# Side-chain swaps in a minibinder for a Bacteroidaceae cation transporter

An aspartate, set beside a run of hydrophobic side chains, marked the largely helical site on the target, a cation transporter from Bacteroidaceae (possibly a single domain of it). All structures and binding effects described here were computed, and none was measured.

Target sequence: MSTEINNIILTSTISETISILQSGGANACCNSIDKATGLILDLKVENEVSADDIISVISDLRIVSSMIKKLAPQEEGGEQ

Starting 81-residue binder: MDEEKRERILRQLKEGQDKAEELMEEYEGSPLYIILLMFYILFRALRRLFILFPGIEPDEMEDIVEGPVELYNKFYDRNFS

Predicted complex (target, then binder):
């Protein structure tokens, strides 16, 4: 049921943010997260960082990536 | 020396983290809350990454934060400025 007559104004603020994400912001952010994750994996051989700290950072990055994908689903390439 | 760039990037992330947290408190219950939470977690995670791994080159730090910072600034300007 898509009855959008009521409270449409309340959702327009979110639509503006989603538009920014869909115009390339989500991809840019996810690319940055991928780079950050790659650095953690490459640098974890250095033995000055605890596993708990590494897991905490990776967990947060994965949470953000998931939130971005839910807010602005993006598909690259051909039609599905 | 690129230490000044590193400190500038860390300051940017801290400022974004603190502002997002402040706005989360103000906008609890708003649809904007989840987006602010997203930025808060993102800036906290990136800042912590750079603190935990001080060997990351500042140019690489800048490359990583560029997208998130630009996205946050557009979001902020659209909704709060």
């Amino acid at each position: 049921m898509s009855t959008e007559i009521n409270n449409i104004i309340l959702t327009s603020t979110i639509s503006e943010t989603i538009s920014i994400l869909q115009s390339g912001g989500a991809n840019a952010c996810c690319n940055s997260i991928d780079k950050a994750t790659g650095l953690i994996l490459d640098l974890k051989v250095e033995n000055e960082v605890s596993a708990d700290d590494i897991i905490s950072v990776i967990s947060d990055l994965r949470i953000v990536s998931s939130m971005i994908k839910k807010l602005a689903p993006q598909e690259e390439g051909g039609e599905q | 020396m690129d230490e000044e760039k590193r400190e500038r990037i860390l300051r940017q992330l801290k400022e974004g983290q603190d502002k997002a947290e402040e706005l989360m408190e103000e906008y609890e219950g708003s649809p904007l809350y989840i987006i602010l939470l997203m930025f808060y977690i993102l800036f906290r995670a990136l800042r912590r990454l750079f603190i935990l791994f001080p060997g990351i080159e500042p140019d690489e730090m800048e490359d990583i934060v560029e997208g998130p910072v630009e996205l946050y600034n557009k979001f902020y300007d659209r909704n709060f400025s």

In the starting model, that aspartate, target D60, formed a salt bridge with binder R44. The binder's second helix also lay against target A36, I40, L61, V64 and M67, the following loop reached target L39 and L43, and the third helix ran from target K35 to E16. Each step was made on the running best, initially this design, and swaps always refer to binder residues.

## Step 1: I41N and K74R

Together, I41N and K74R were expected to reduce affinity and were discarded. In helix 2, I41 had rested on target D60 and V64, whereas asparagine only grazed V64 and M67. Position 74 kept its contact with target I20. Lost nonpolar packing at 41 was the likelier cause, although neither swap was tested alone.

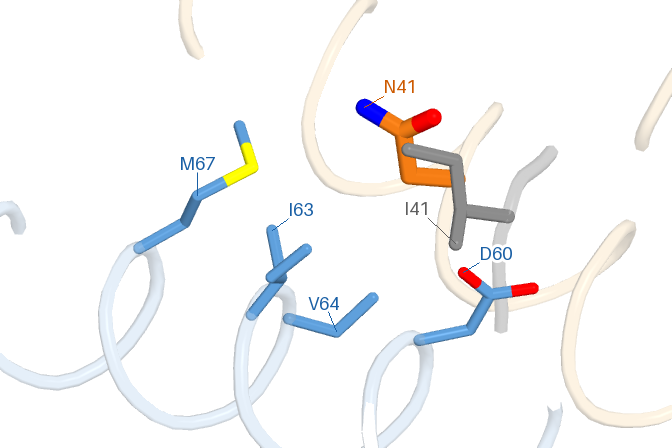
I41N beside target D60, I63, V64 and M67, with the old side chain gray, the new one orange and target residues blue. In every panel, a dashed line is a polar contact in that particular model; the description keeps to bonds found in a majority of the models.

## Step 2: G16K and I41Y

The pair G16K and I41Y was predicted to be harmless but offered no gain, so it was not kept. Position 16, in helix 1, made no lasting target contact with either residue. Tyrosine stayed against target D60 and exchanged V64 for I63 and M67, suggesting room for a ring.

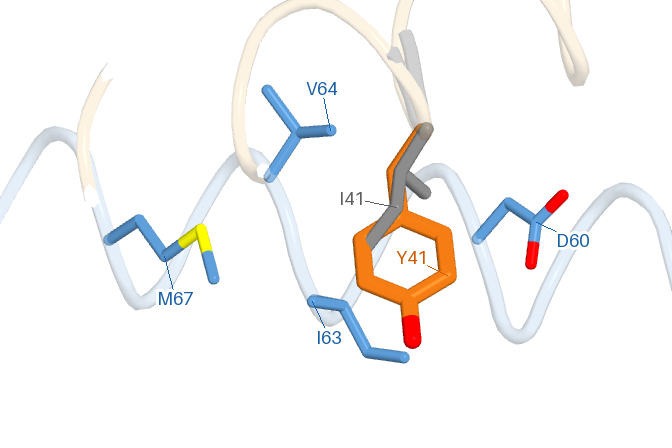
I41Y with target D60, I63, V64 and M67.

## Step 3: L32E, L37D, F53Y and P68M

Combining L32E, L37D, F53Y and P68M gave a poorer predicted binder, which was dropped. E32 added a hydrogen bond to target T13, and positions 37 and 68 kept their partners. In the loop, Y53 retained target L43 but lost V49 and I54. That loss, or placing a carboxylate against nonpolar target M67, may have outweighed the new bond.

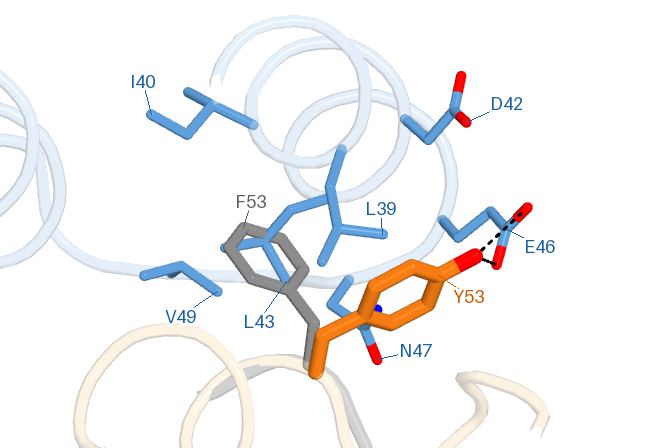
F53Y among target L39, I40, L43, N47 and V49.

## Step 4: I34E, E60Y, Y72F and R78K

Predicted affinity was essentially unchanged by I34E, E60Y, Y72F and R78K, and the starting design stood. Position 34 loosened its hold on target M67, while Y60 still met target L39 and K78 still met target E16 and I20. Position 72 had no regular partner. Gains and losses elsewhere may have cancelled.

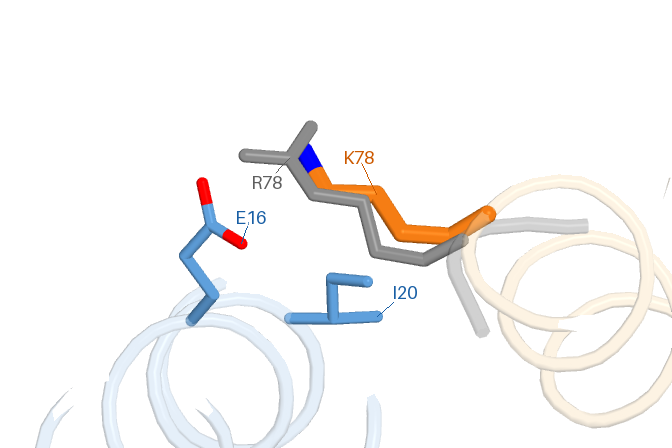
R78K next to target E16 and I20.

## Step 5: I41Y and R78L

I41Y with R78L was expected to enhance affinity, and this design became the running best. Y41 lay on target D60 and I63 instead of D60 and V64. In helix 3, L78 kept target E16 but gave up I20, and elsewhere binder I35 gained target L71. The neutral result of step 2 hinted that R78L mattered, but the contacts did not show why, and neither swap was isolated.

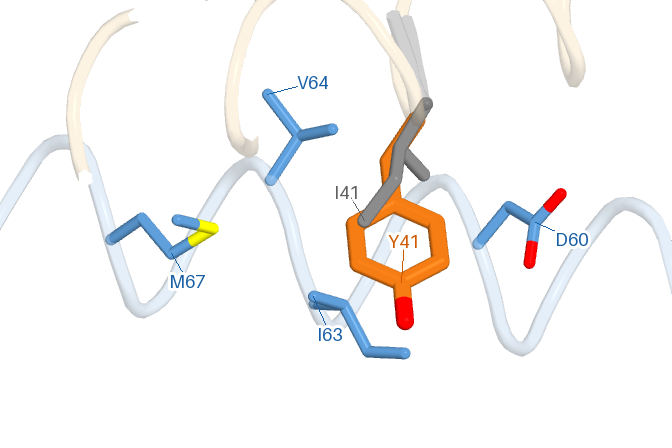
I41Y near target D60, I63, V64 and M67.

## Step 6: M38V

On its own, M38V was predicted to be harmful, so methionine stayed. Valine touched target I68 in addition to M67, but binder I34 shifted from target M67 to L71, and binder I35 lost target L71. The short, β-branched side chain probably suited this helical stretch less well than flexible methionine, despite its extra partner.

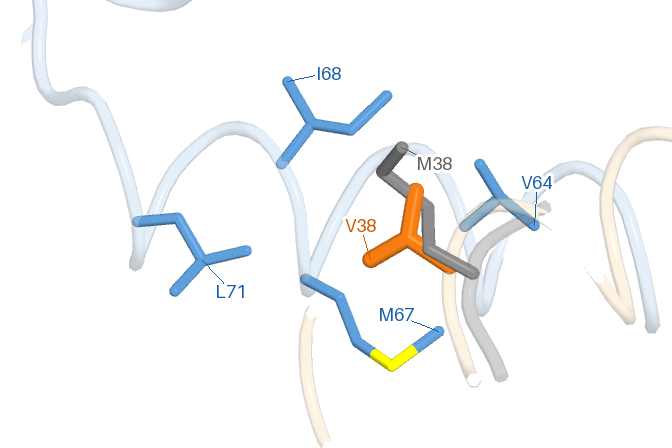
M38V facing target V64, M67, I68 and L71.

## Step 7: L49F, L52Q, D63E and P68W

With L49F, L52Q, D63E and P68W, the design was far less likely to bind, by the model, and was rejected. L49 had contacted target A36 and I40, and L52 target V49 and D53. D63 had paired with target K35, and P68 had sat on target S32. The variant could not be placed reliably, so crowding by the larger rings remained a conjecture.

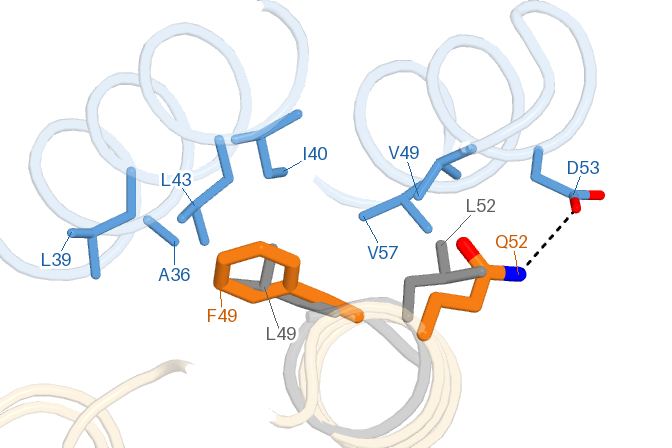
L49F and L52Q with target A36, I40, V49 and D53.

## Step 8: M38Q and R48Y

M38Q and R48Y produced a much poorer predicted binder, and neither was retained. They replaced the methionine against target M67 and an arginine that, in the running best, hydrogen-bonded to target S56 and formed a salt bridge with D60. No dependable bound arrangement emerged. Added polarity at 38 or lost charge at 48 could have been responsible.

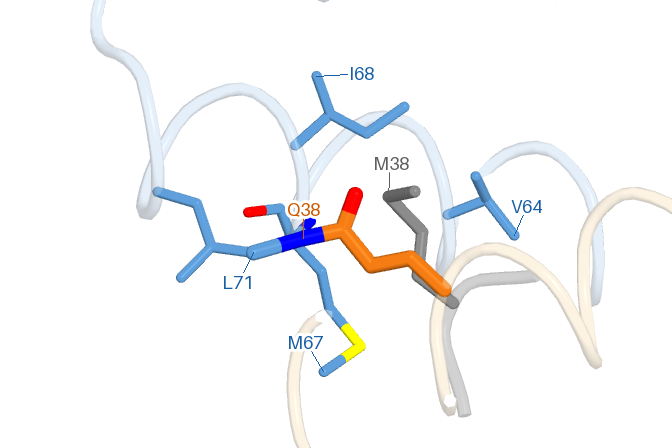
M38Q with target V64, M67, I68 and L71.

## Step 9: F75M

The single swap F75M was predicted to be helpful and was carried forward. Both side chains rested on target T17, but binder N79 now hydrogen-bonded to target T13, M38 regained target I68, and I34 moved from target M67 to L71. A flexible chain in place of the ring may have let helix 3 settle more favorably.

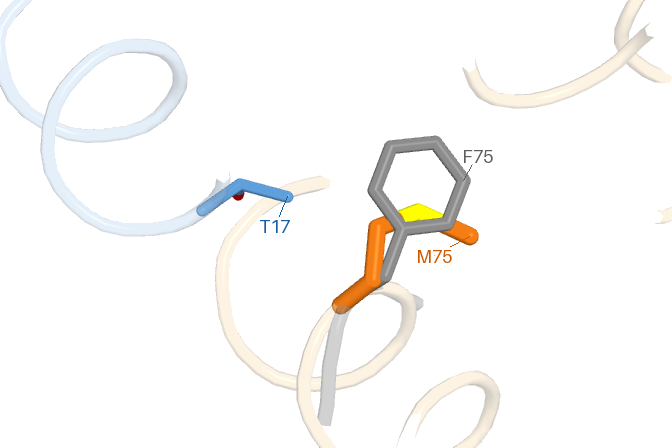
F75M beside target T17.

## Step 10: I34F, Y41W, F53W and L78N

I34F, Y41W, F53W and L78N were together expected to reduce affinity sharply and were set aside. W41 added target M67 and W53 added target I40. However, F34 now only brushed target L71, and N78 made glancing contact where leucine had lain on target E16. Looser packing at those two positions, or excess aromatic bulk, might explain the decline.

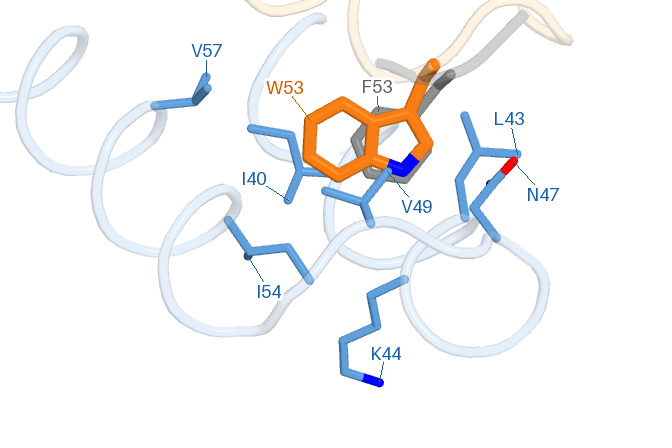
F53W among target I40, L43, N47, V49 and I54.

## Step 11: Q17R, I34M, R47Y and F53L

The design carrying Q17R, I34M, R47Y and F53L was expected to be a stronger binder and became the running best. Positions 17 and 47 had no persistent target contact before or after, and M34 only skimmed target M67 and L71. L53 traded target L43, N47, V49 and I54 for L39. Meanwhile, binder I35 gained target L21 and M38 gained target L71. Helix 2 may have seated better, but no single swap could be credited.

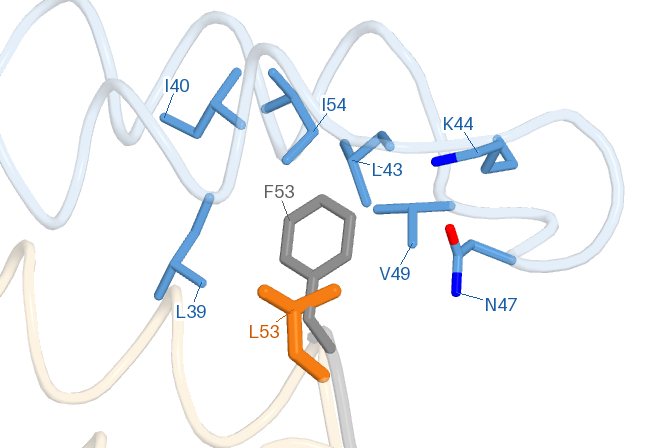
F53L among target L39, L43, N47, V49 and I54.

## Step 12: L36I and L37Q

L36I and L37Q left predicted binding about the same and were not adopted. Neither side chain at 36 engaged the target consistently. Glutamine at 37 lay against target M67 as leucine had, perhaps through its methylene groups.

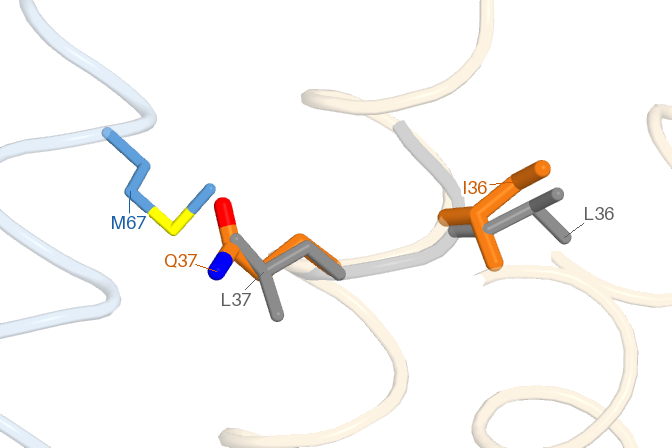
L37Q and L36I with target M67.

## Step 13: E60I

E60I was expected to have little effect on affinity, and the running best was unchanged. Glutamate and isoleucine alike scarcely reached target L39, so this helix 3 position was probably too peripheral for added hydrophobicity to pay.

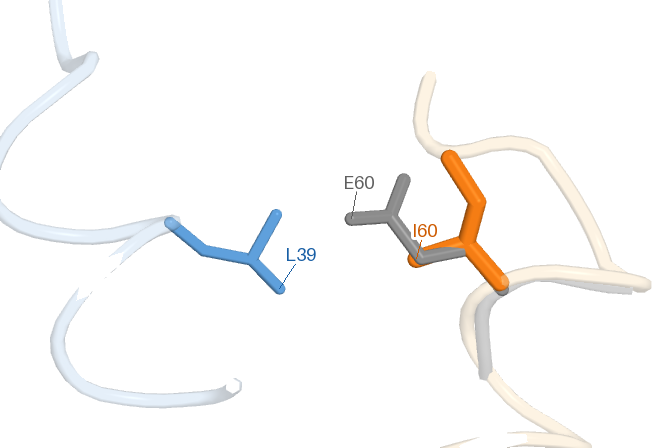
E60I near target L39.

## Step 14: L37I, E60K, I64E and L78Y

The variant with L37I, E60K, I64E and L78Y was expected to be a far weaker binder and was discarded. I37 kept target M67, K60 lost the faint contact with target L39, and Y78 added target I20. E64 kept its backbone hydrogen bond to target S32 and gained a bond to the A36 backbone, but no longer packed against S32. Partly burying a charge beside target L39 was a plausible cost, though it was not isolated.

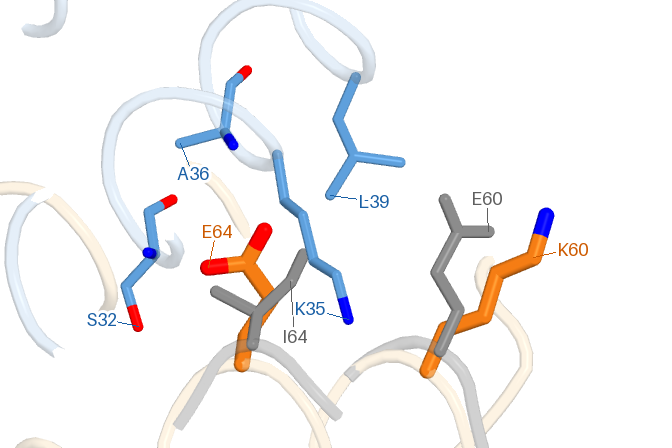
I64E and E60K with target S32, K35, A36 and L39.

## Step 15: L37Q

Taken alone, L37Q was predicted to be harmless, without displacing the running best. Contact with target M67 persisted, and binder M34 again settled onto target K70 and L71, as it had in step 12. Position 37 evidently tolerated a neutral polar side chain.

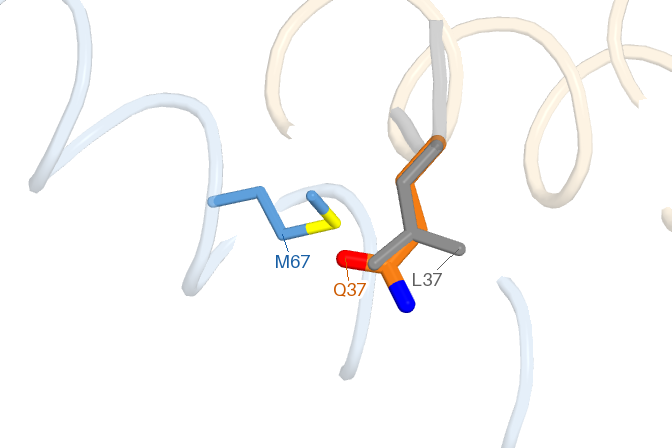
L37Q beside target M67.

## Step 16: L32F, L49Y, D63N and P68I

L32F, L49Y, D63N and P68I made binding much less likely, by the model, and were not kept. The original residues had met target I14, A36 and I40, K35, and S32, respectively, but the variant gave no trustworthy complex. Asparagine removed the charge needed for the salt bridge, and tyrosine may have been too large at 49. As in step 7, positions 49, 63 and 68 changed together and could not be separated.

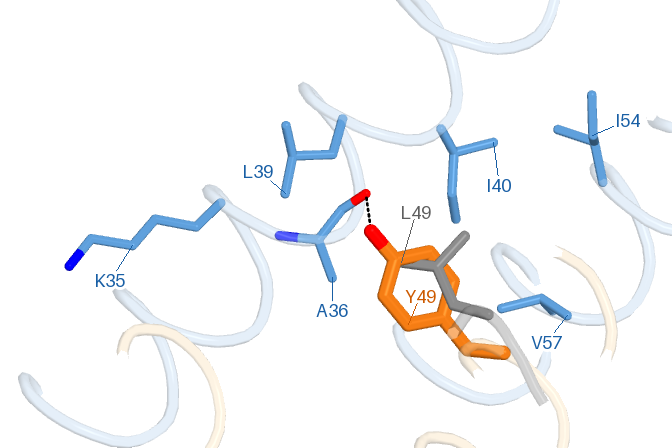
L49Y with target A36, L39, I40, I54 and V57.

## The resulting design

The best design came from step 11 and was a far better predicted binder than the start, with a confidently modelled interface. It carried Q17R, I34M, Y41 from the I41Y swap, R47Y, F53L, F75M and R78L.

Final sequence: MDEEKRERILRQLKEGRDKAEELMEEYEGSPLYMILLMFYYLFRALYRLFILLPGIEPDEMEDIVEGPVELYNKMYDLNFS

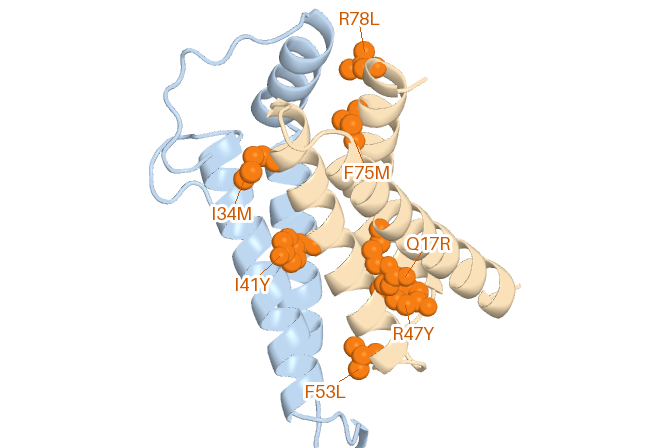
The whole final complex, with the target pale blue, the binder pale orange and side chains that differ from the start as orange spheres.

## What the predictions favored

The predictions favored a nonpolar face on helix 2, with I35, M38, L42, A45 and L49 covering the target's hydrophobic surface and Y41 against target D60 and I63. Single swaps gave the clearest preferences: methionine over valine at 38, facing target M67, and methionine over phenylalanine at 75, facing target T17. The favored design also placed aliphatic L53, I56 and I64 around target L39, and leucine at 78. Polar links completed the interface, joining R44 to target D60, D63 to target K35, and N79 to target T13 and T17. Binder positions 37 and 60 accepted glutamine and isoleucine, respectively.

On the weaker evidence of combined swaps, the predictions argued against amides at binder positions 38 and 41, a charge at 64, aromatic rings at 49, tyrosine or tryptophan at 53, larger replacements for P68, and removing the charge of R48 or D63.